Scientist: The target is a nitroreductase family protein from Parabasalia, possibly just one domain of it. Its sequence is: MDVLLKRRSVRMFDPNFNIPREDLEKIMTAAQNYPCSYGRQEVDFVVCTNKELLQNLSDQLHHNIPEFEHYLDNRIAELHVKQTIWCDATCVVFLVSNKTKNFHADSKEMNMGEAGMSVIAAAEALGYNTLPVLMPANPAASEFTAKALNIPKEDLGLSIALGKALPEWKDHLQEKEIKSNVKYIE

The binder is an antibody Fv, starting from these heavy and light chains: VH: EVQLQQSGPELVKPGASVKISCKASGYDFDSSSTNWVKQSHGKSLEWIGDILPMDDIISYNQKFKARATLTVDKSSSTAYMELRSLTSEDSAVYYCVKDYYNFKANYVKDVWGTGTTVTVSS VL: DIVMTQSPASLAVSLGQRATISCRASKSVKFDRFNFLHWYQQKPGQPPKLLIYLGSNLESGVPVRFSGSGSGTDFTLNIHPVEEEDVATYYCQHVYRPPKTFGSGTKLEIK

Structure prediction before any mutation:
């Protein structure tokens, strides 16, 4: 229960922390059990730990897409991250639609959300921090991301940064404001 | 053209609270930080805290953290600073400040609000 | 907290001469190639006005007689030649990390 109640997105990752491969395998095994329509598992996972690839892609998105540029510059000014899209995270899990198994295409976003939350929950349960990021799949960005990963741009979805927060991240935390409502019909 | 319009002067009693507004126009409100700065008469400037709306990032100066709350209303491009448990030492002018960075162009834009005078009288 | 030590507290300069104001940070305020330090001018009854950003960059509309220099922990604001309109209080601020503290200010007067 603590994972769901205490988790907050992290935007200052330790650029020198690498998740052990054994733990990455545990996380991904757990995430593959995400709930999906008809049990078809219509989302695949691409785990990237190539720091140079992540940095180069981040620089391309940051500097070639005008609506990202000033926002990410202000992220640098506030947080002092060098890899701005995933905030210096050393591992990113990209969610990818597998079209050969996706007979219900209008469920794609739902399946992406369910798979993404399964990655988040598994990583947080092992004591790692996470940040969901959709910018790399944005229409303005998807060509760059598709080329860097060698994945068709129409298959790209949510990405999840994984790692450990820097100690300084605590200076930016606040309590989450709950705005949603719960109604019981009995 | 970027403008920051702050709410008007406040006269309050010790122990009360005040909430100051800062409405931004001509600016991408969500992607730049709003800072709050206090200046007591004849004294230096004190940074209270800032808020970056797009990332929901808030930072406070520890001197103010127990008594200050920074919030935003993204739909109206308005930032708020609430200060509680006021004493005479809180009598000051309070500014909002928006920062905008573009490192590729080697350029910073820094816009100060008009200031809100708070007077705490016994 | 990064402490900003600004000197002198007051400065009297003859018209046409050079005013030099120094600001020292207790820790480096440099990240990558950028120095996260700003200089402001404030006249009575007005909000501060940005003069120099990121250590040495002149803000648009600010006269070229203002210049900033330094890196890391030690920064200098120069005004040359000093003119009557430069009578004001000057502040440095680091914007490196919370709290984003200001120097104590330097009042500039004409001799």

Where does it sit?

Colleague: Mainly on the target's helical stretch from Glu69 to Leu79, the loop from His80 to Lys82, and nearby Arg11, His172 and Gln174. Binder residues carry H: or L:, target residues have no prefix, and numbering is sequential along each chain. Every structure and binding effect here is a model prediction, so experiments could disagree.

Scientist: The first step combines H:Y100W and H:N102I. H:Tyr100 rests against His70, while H:Asn102 grazes Glu69 and Asp73. What happens?

Colleague: It is predicted to bind far worse than the template, meaning the best design so far. No reliable pose emerges. Extra bulk or lost polarity may disturb CDR-H3, but either substitution could be responsible.

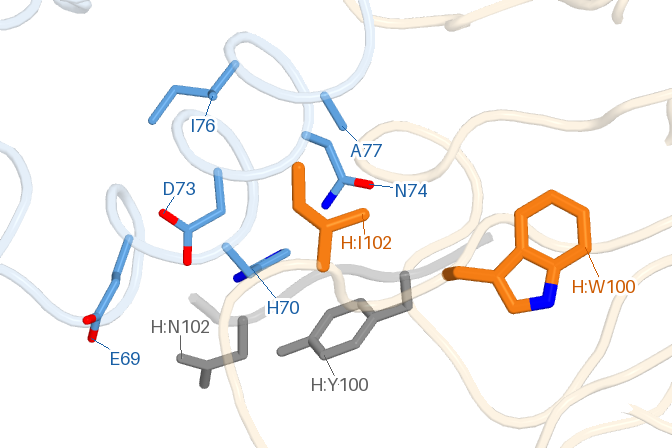
H:Y100W and H:N102I laid onto the template's pose near Glu69, His70 and Asp73, with old side chains gray, new ones orange and target residues blue. The close-ups each come from a single predicted structure, whose polar contacts are dashed; some don't hold up in repeat predictions, and the text doesn't count them.

Scientist: And H:D28G with H:S33D? H:Asp28 hydrogen-bonds to His70, and H:Ser33 to Glu78.

Colleague: Predicted binding is about unchanged. Glycine loses the His70 bond, and H:Asp33 lies against Glu78 despite their like charges. Neither original bond seems essential.

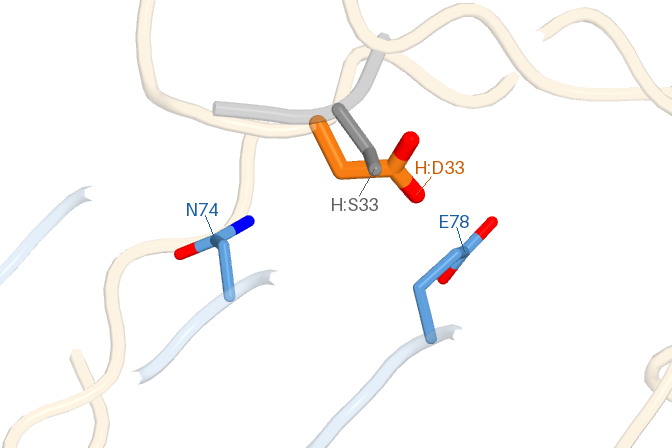
H:S33D beside Asn74 and Glu78.

Scientist: What about H:D55E with L:Y96D? H:Asp55 forms salt bridges with Arg11 and Arg75 and hydrogen-bonds to Tyr71. L:Tyr96 leans on His80, with a backbone hydrogen bond.

Colleague: That scores level with the template. H:Glu55 keeps the salt bridges and the Tyr71 bond, though a backbone bond to Arg11 goes. L:Asp96 holds His80 and adds a hydrogen bond. Preserving the main interactions probably explains the tie.

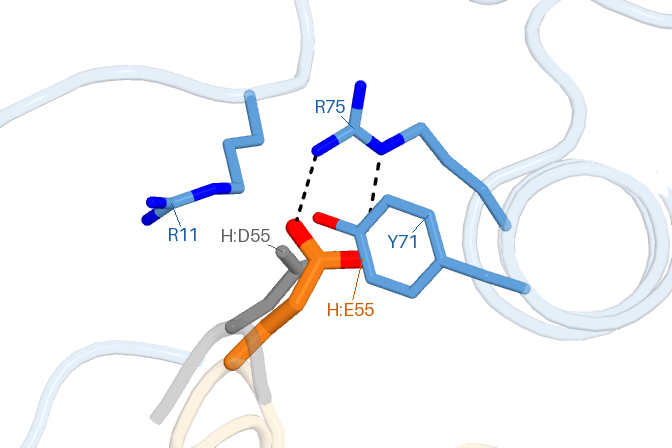
H:D55E among Arg11, Tyr71 and Arg75.

Scientist: Take H:S32A with H:S33K. H:Ser32 brushes Asn74, and H:Ser33 has its Glu78 bond.

Colleague: The pair is expected to hurt. H:Lys33 makes a salt bridge with Glu78, but H:Ala32 has no lasting contact, and L:Phe36 slips off His80. A long lysine may crowd this spot despite its complementary charge, though the alanine could also be at fault.

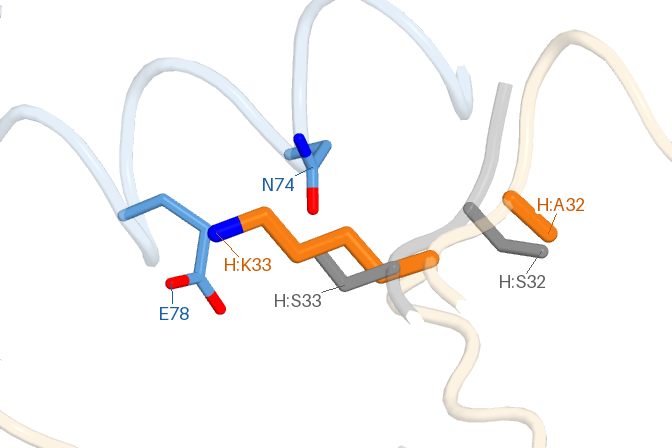
H:S32A and H:S33K near Asn74 and Glu78.

Scientist: How about H:S59D with L:V95I? H:Ser59 hydrogen-bonds to His172, and L:Val95 only skims Ala77.

Colleague: The prediction hardly moves. H:Asp59 keeps the bond and packs against His172, but brings negative charge near Glu78, so the effects may cancel. L:Ile95 remains marginal.

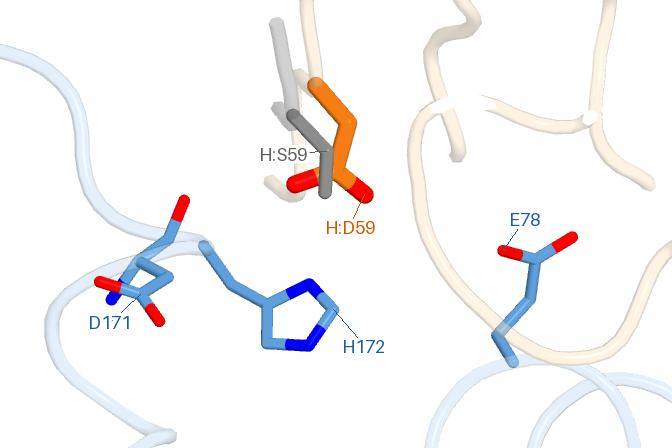
H:S59D with Glu78, Asp171 and His172.

Scientist: Now H:S33T alone, again replacing the serine bonded to Glu78?

Colleague: This is predicted to bind better and becomes the template. H:Thr33 hydrogen-bonds to Asn74 and nestles against Glu78, although H:Asp28 and H:Ser31 lose their His70 bonds. Threonine likely suits the helix surface by adding a methyl group while keeping a hydroxyl.

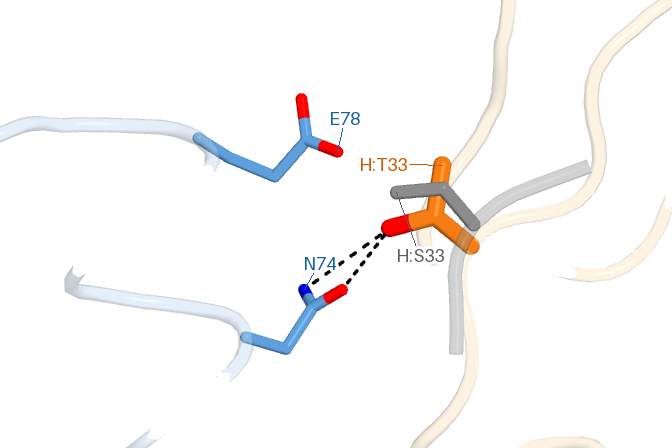
H:S33T next to Asn74 and Glu78.

Scientist: Then H:T33G with L:D32L? That changes the threonine touching Asn74 and Glu78, and an aspartate with no steady partner.

Colleague: It scores below the template. L:Leu32 reaches Lys82, but H:Gly33 scarcely meets Asn74 and leaves Glu78. Losing threonine's grip is a plausible cause, though the substitutions aren't separated.

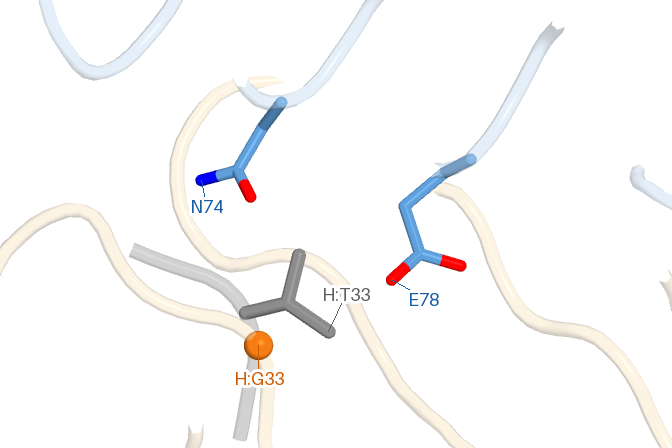
H:T33G near Asn74 and Glu78.

Scientist: What of H:L52Y with H:D55N? H:Leu52 lightly touches Tyr71 and Asn74, and H:Asp55 bridges the arginines.

Colleague: Predicted binding is far worse, with no trustworthy pose. Asparagine lacks the charge for salt bridges, and tyrosine may be too large here. This step can't divide the blame.

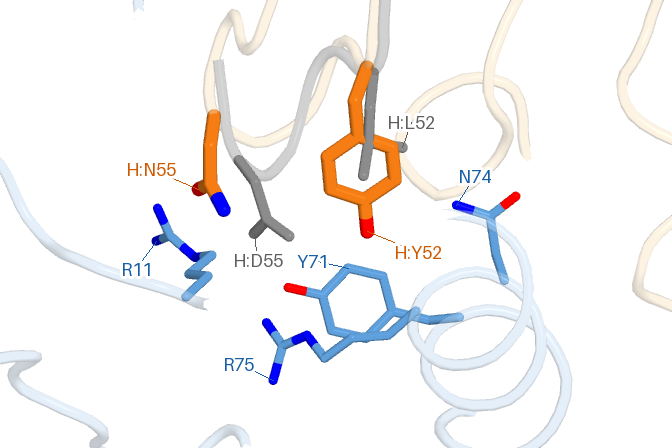
H:L52Y and H:D55N laid onto the template's pose, with Arg11, Tyr71, Asn74 and Arg75.

Scientist: Consider H:Y100Q with L:F34P. H:Tyr100 sits on His70, and L:Phe34 just reaches Ile76.

Colleague: Together they are expected to hurt. H:Gln100 still meets His70, while L:Pro34 has no stable contact. Glutamine may cover histidine less well than tyrosine does, or proline may distort CDR-L1.

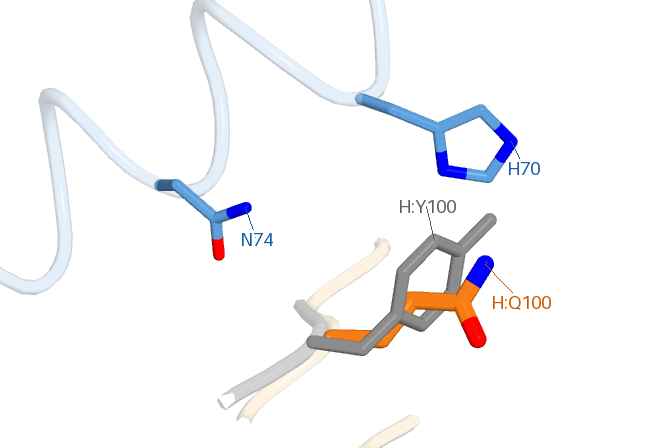
H:Y100Q beside His70 and Asn74.

Scientist: And H:M54L with L:Y96L? H:Met54 packs against Tyr71, and L:Tyr96 against His80.

Colleague: That variant is predicted to bind worse. Both leucines keep those partners, and the backbone bond to His80 survives, so their own contacts don't explain it. Elsewhere, H:Thr33 loses its Asn74 bond, which may contribute.

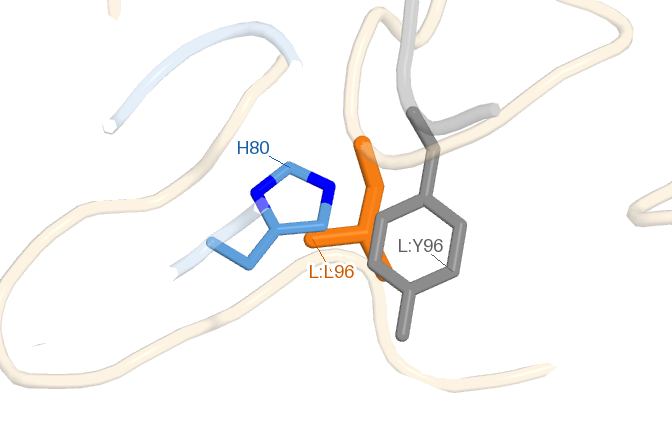
L:Y96L beside His80.

Scientist: Next comes H:I57L with L:F31W. H:Ile57 contacts Trp169 and His172, and L:Phe31 lies across Ile76, His80, Val81 and Lys82.

Colleague: This scores above the template and replaces it, carrying both substitutions forward. H:Leu57 adds Leu79 to its partners, and L:Trp31 covers the same patch with a larger ring. L:Asp32 gains a salt bridge to Lys82, and H:Thr33 switches its bond from Asn74 to Glu78. Fuller nonpolar packing probably helps, but neither substitution can claim sole credit.

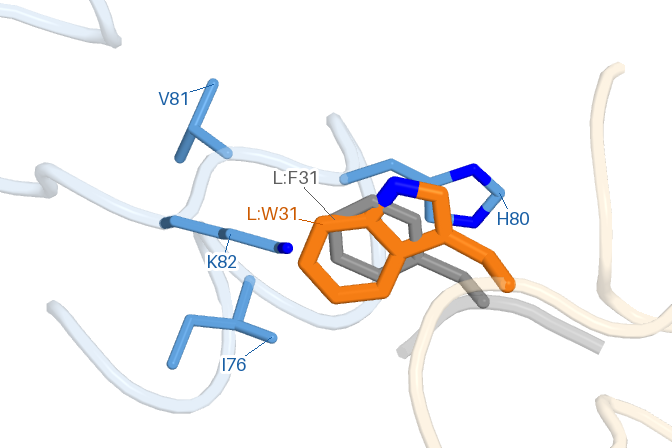
L:F31W against Ile76, His80, Val81 and Lys82.

Scientist: What does H:D55L do alone, at the aspartate that engages Arg11, Tyr71 and Arg75?

Colleague: It is expected to hurt. Leucine packs against Tyr71 and Arg75 but gives up the salt bridges and the Tyr71 hydrogen bond. This positively charged patch apparently prefers an acid to nonpolar contact.

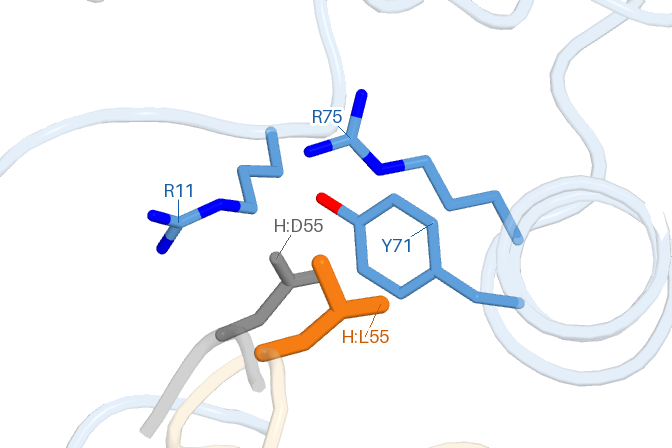
H:D55L among Arg11, Tyr71 and Arg75.

Scientist: And L:D32E, where the aspartate now pairs with Lys82?

Colleague: Modelled binding stays about the same. Glutamate keeps the packing and the salt bridge, presumably because the flexible lysine accommodates either length.

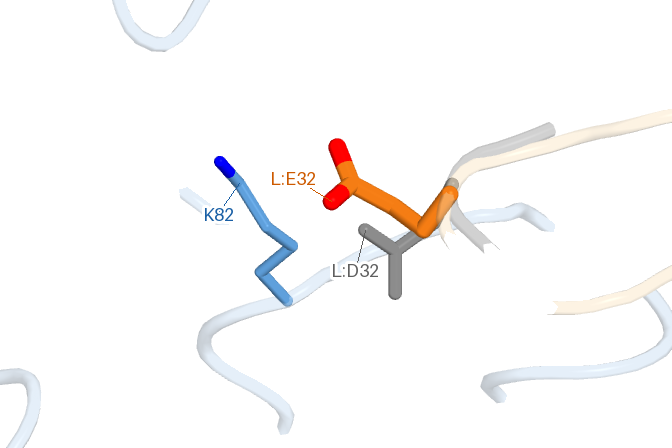
L:D32E beside Lys82.

Scientist: How does H:D55N fare with L:P98T? H:Asp55 holds the arginines, and L:Pro98 rests on His172.

Colleague: It scores below the template. H:Asn55 keeps the Tyr71 bond without the salt bridges, and L:Thr98 hardly reaches His172. Both losses may matter. A pose survives this time, which suggests that H:L52Y contributes to the earlier collapse, though the templates differ.

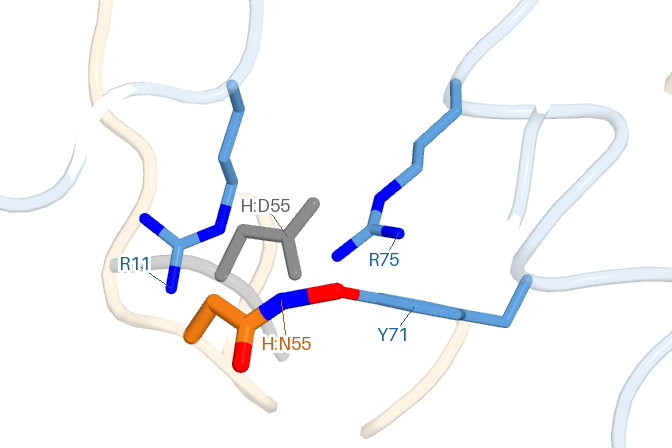
H:D55N with Arg11, Tyr71 and Arg75.

Scientist: What about H:D99T with L:E59K? H:Asp99 is close to the like-charged Glu78, and L:Glu59 has no regular target contact.

Colleague: The pair is predicted to bind better, and both enter the template. Neither new residue steadily touches the target, while H:Thr33 shifts its hydrogen bonding back to Asn74. Relief of repulsion near Glu78 is a likely reason, but L:E59K also makes the binder less negative and could contribute.

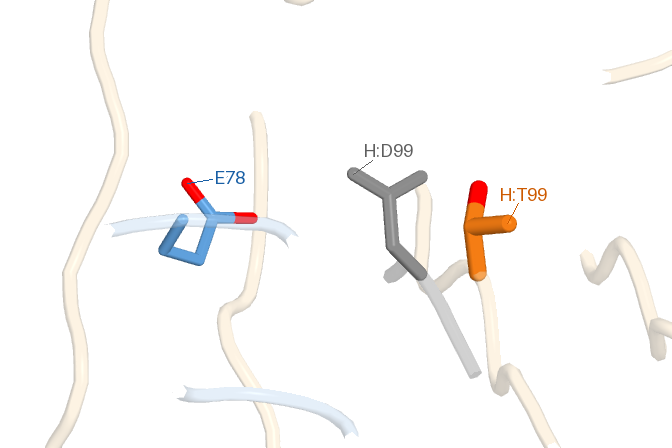
H:D99T near Glu78.

Scientist: Which design is best overall?

Colleague: That one, combining H:S33T, H:I57L, H:D99T, L:F31W and L:E59K. It is predicted to bind far better than the start, with a confidently modelled interface. Its sequences are: VH: EVQLQQSGPELVKPGASVKISCKASGYDFDSSTTNWVKQSHGKSLEWIGDILPMDDLISYNQKFKARATLTVDKSSSTAYMELRSLTSEDSAVYYCVKTYYNFKANYVKDVWGTGTTVTVSS VL: DIVMTQSPASLAVSLGQRATISCRASKSVKWDRFNFLHWYQQKPGQPPKLLIYLGSNLKSGVPVRFSGSGSGTDFTLNIHPVEEEDVATYYCQHVYRPPKTFGSGTKLEIK

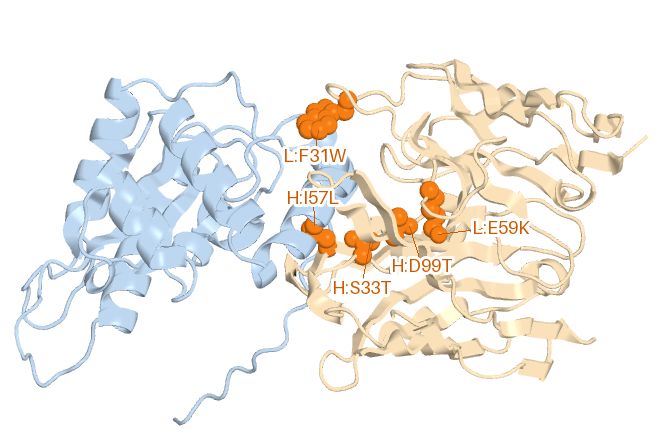
The whole final complex, with the target pale blue, the binder pale orange and side chains that differ from the start as orange spheres.

Scientist: So what does this target want from a binder?

Colleague: The predictions favor an acid at H:55 for Arg11 and Arg75, and a compact threonine at H:33 against Asn74 and Glu78. They favor a large aromatic at L:31 over His80, Val81 and Lys82, in combination with leucine at H:57 by Trp169. Either acid at L:32 suits Lys82.

The best design also retains H:Tyr100 on His70, H:Met54 on Tyr71, H:Tyr101 and H:Phe103 along the helix around Ala77, L:Phe36 and L:Tyr96 on His80, L:Pro98 on His172, and L:Lys100 paired with Glu78.

The clearest thing to avoid is losing the charge at H:55. Paired substitutions also argue, less firmly, against an acid at H:99, lysine or glycine at H:33, and extra bulk at H:52 or H:100.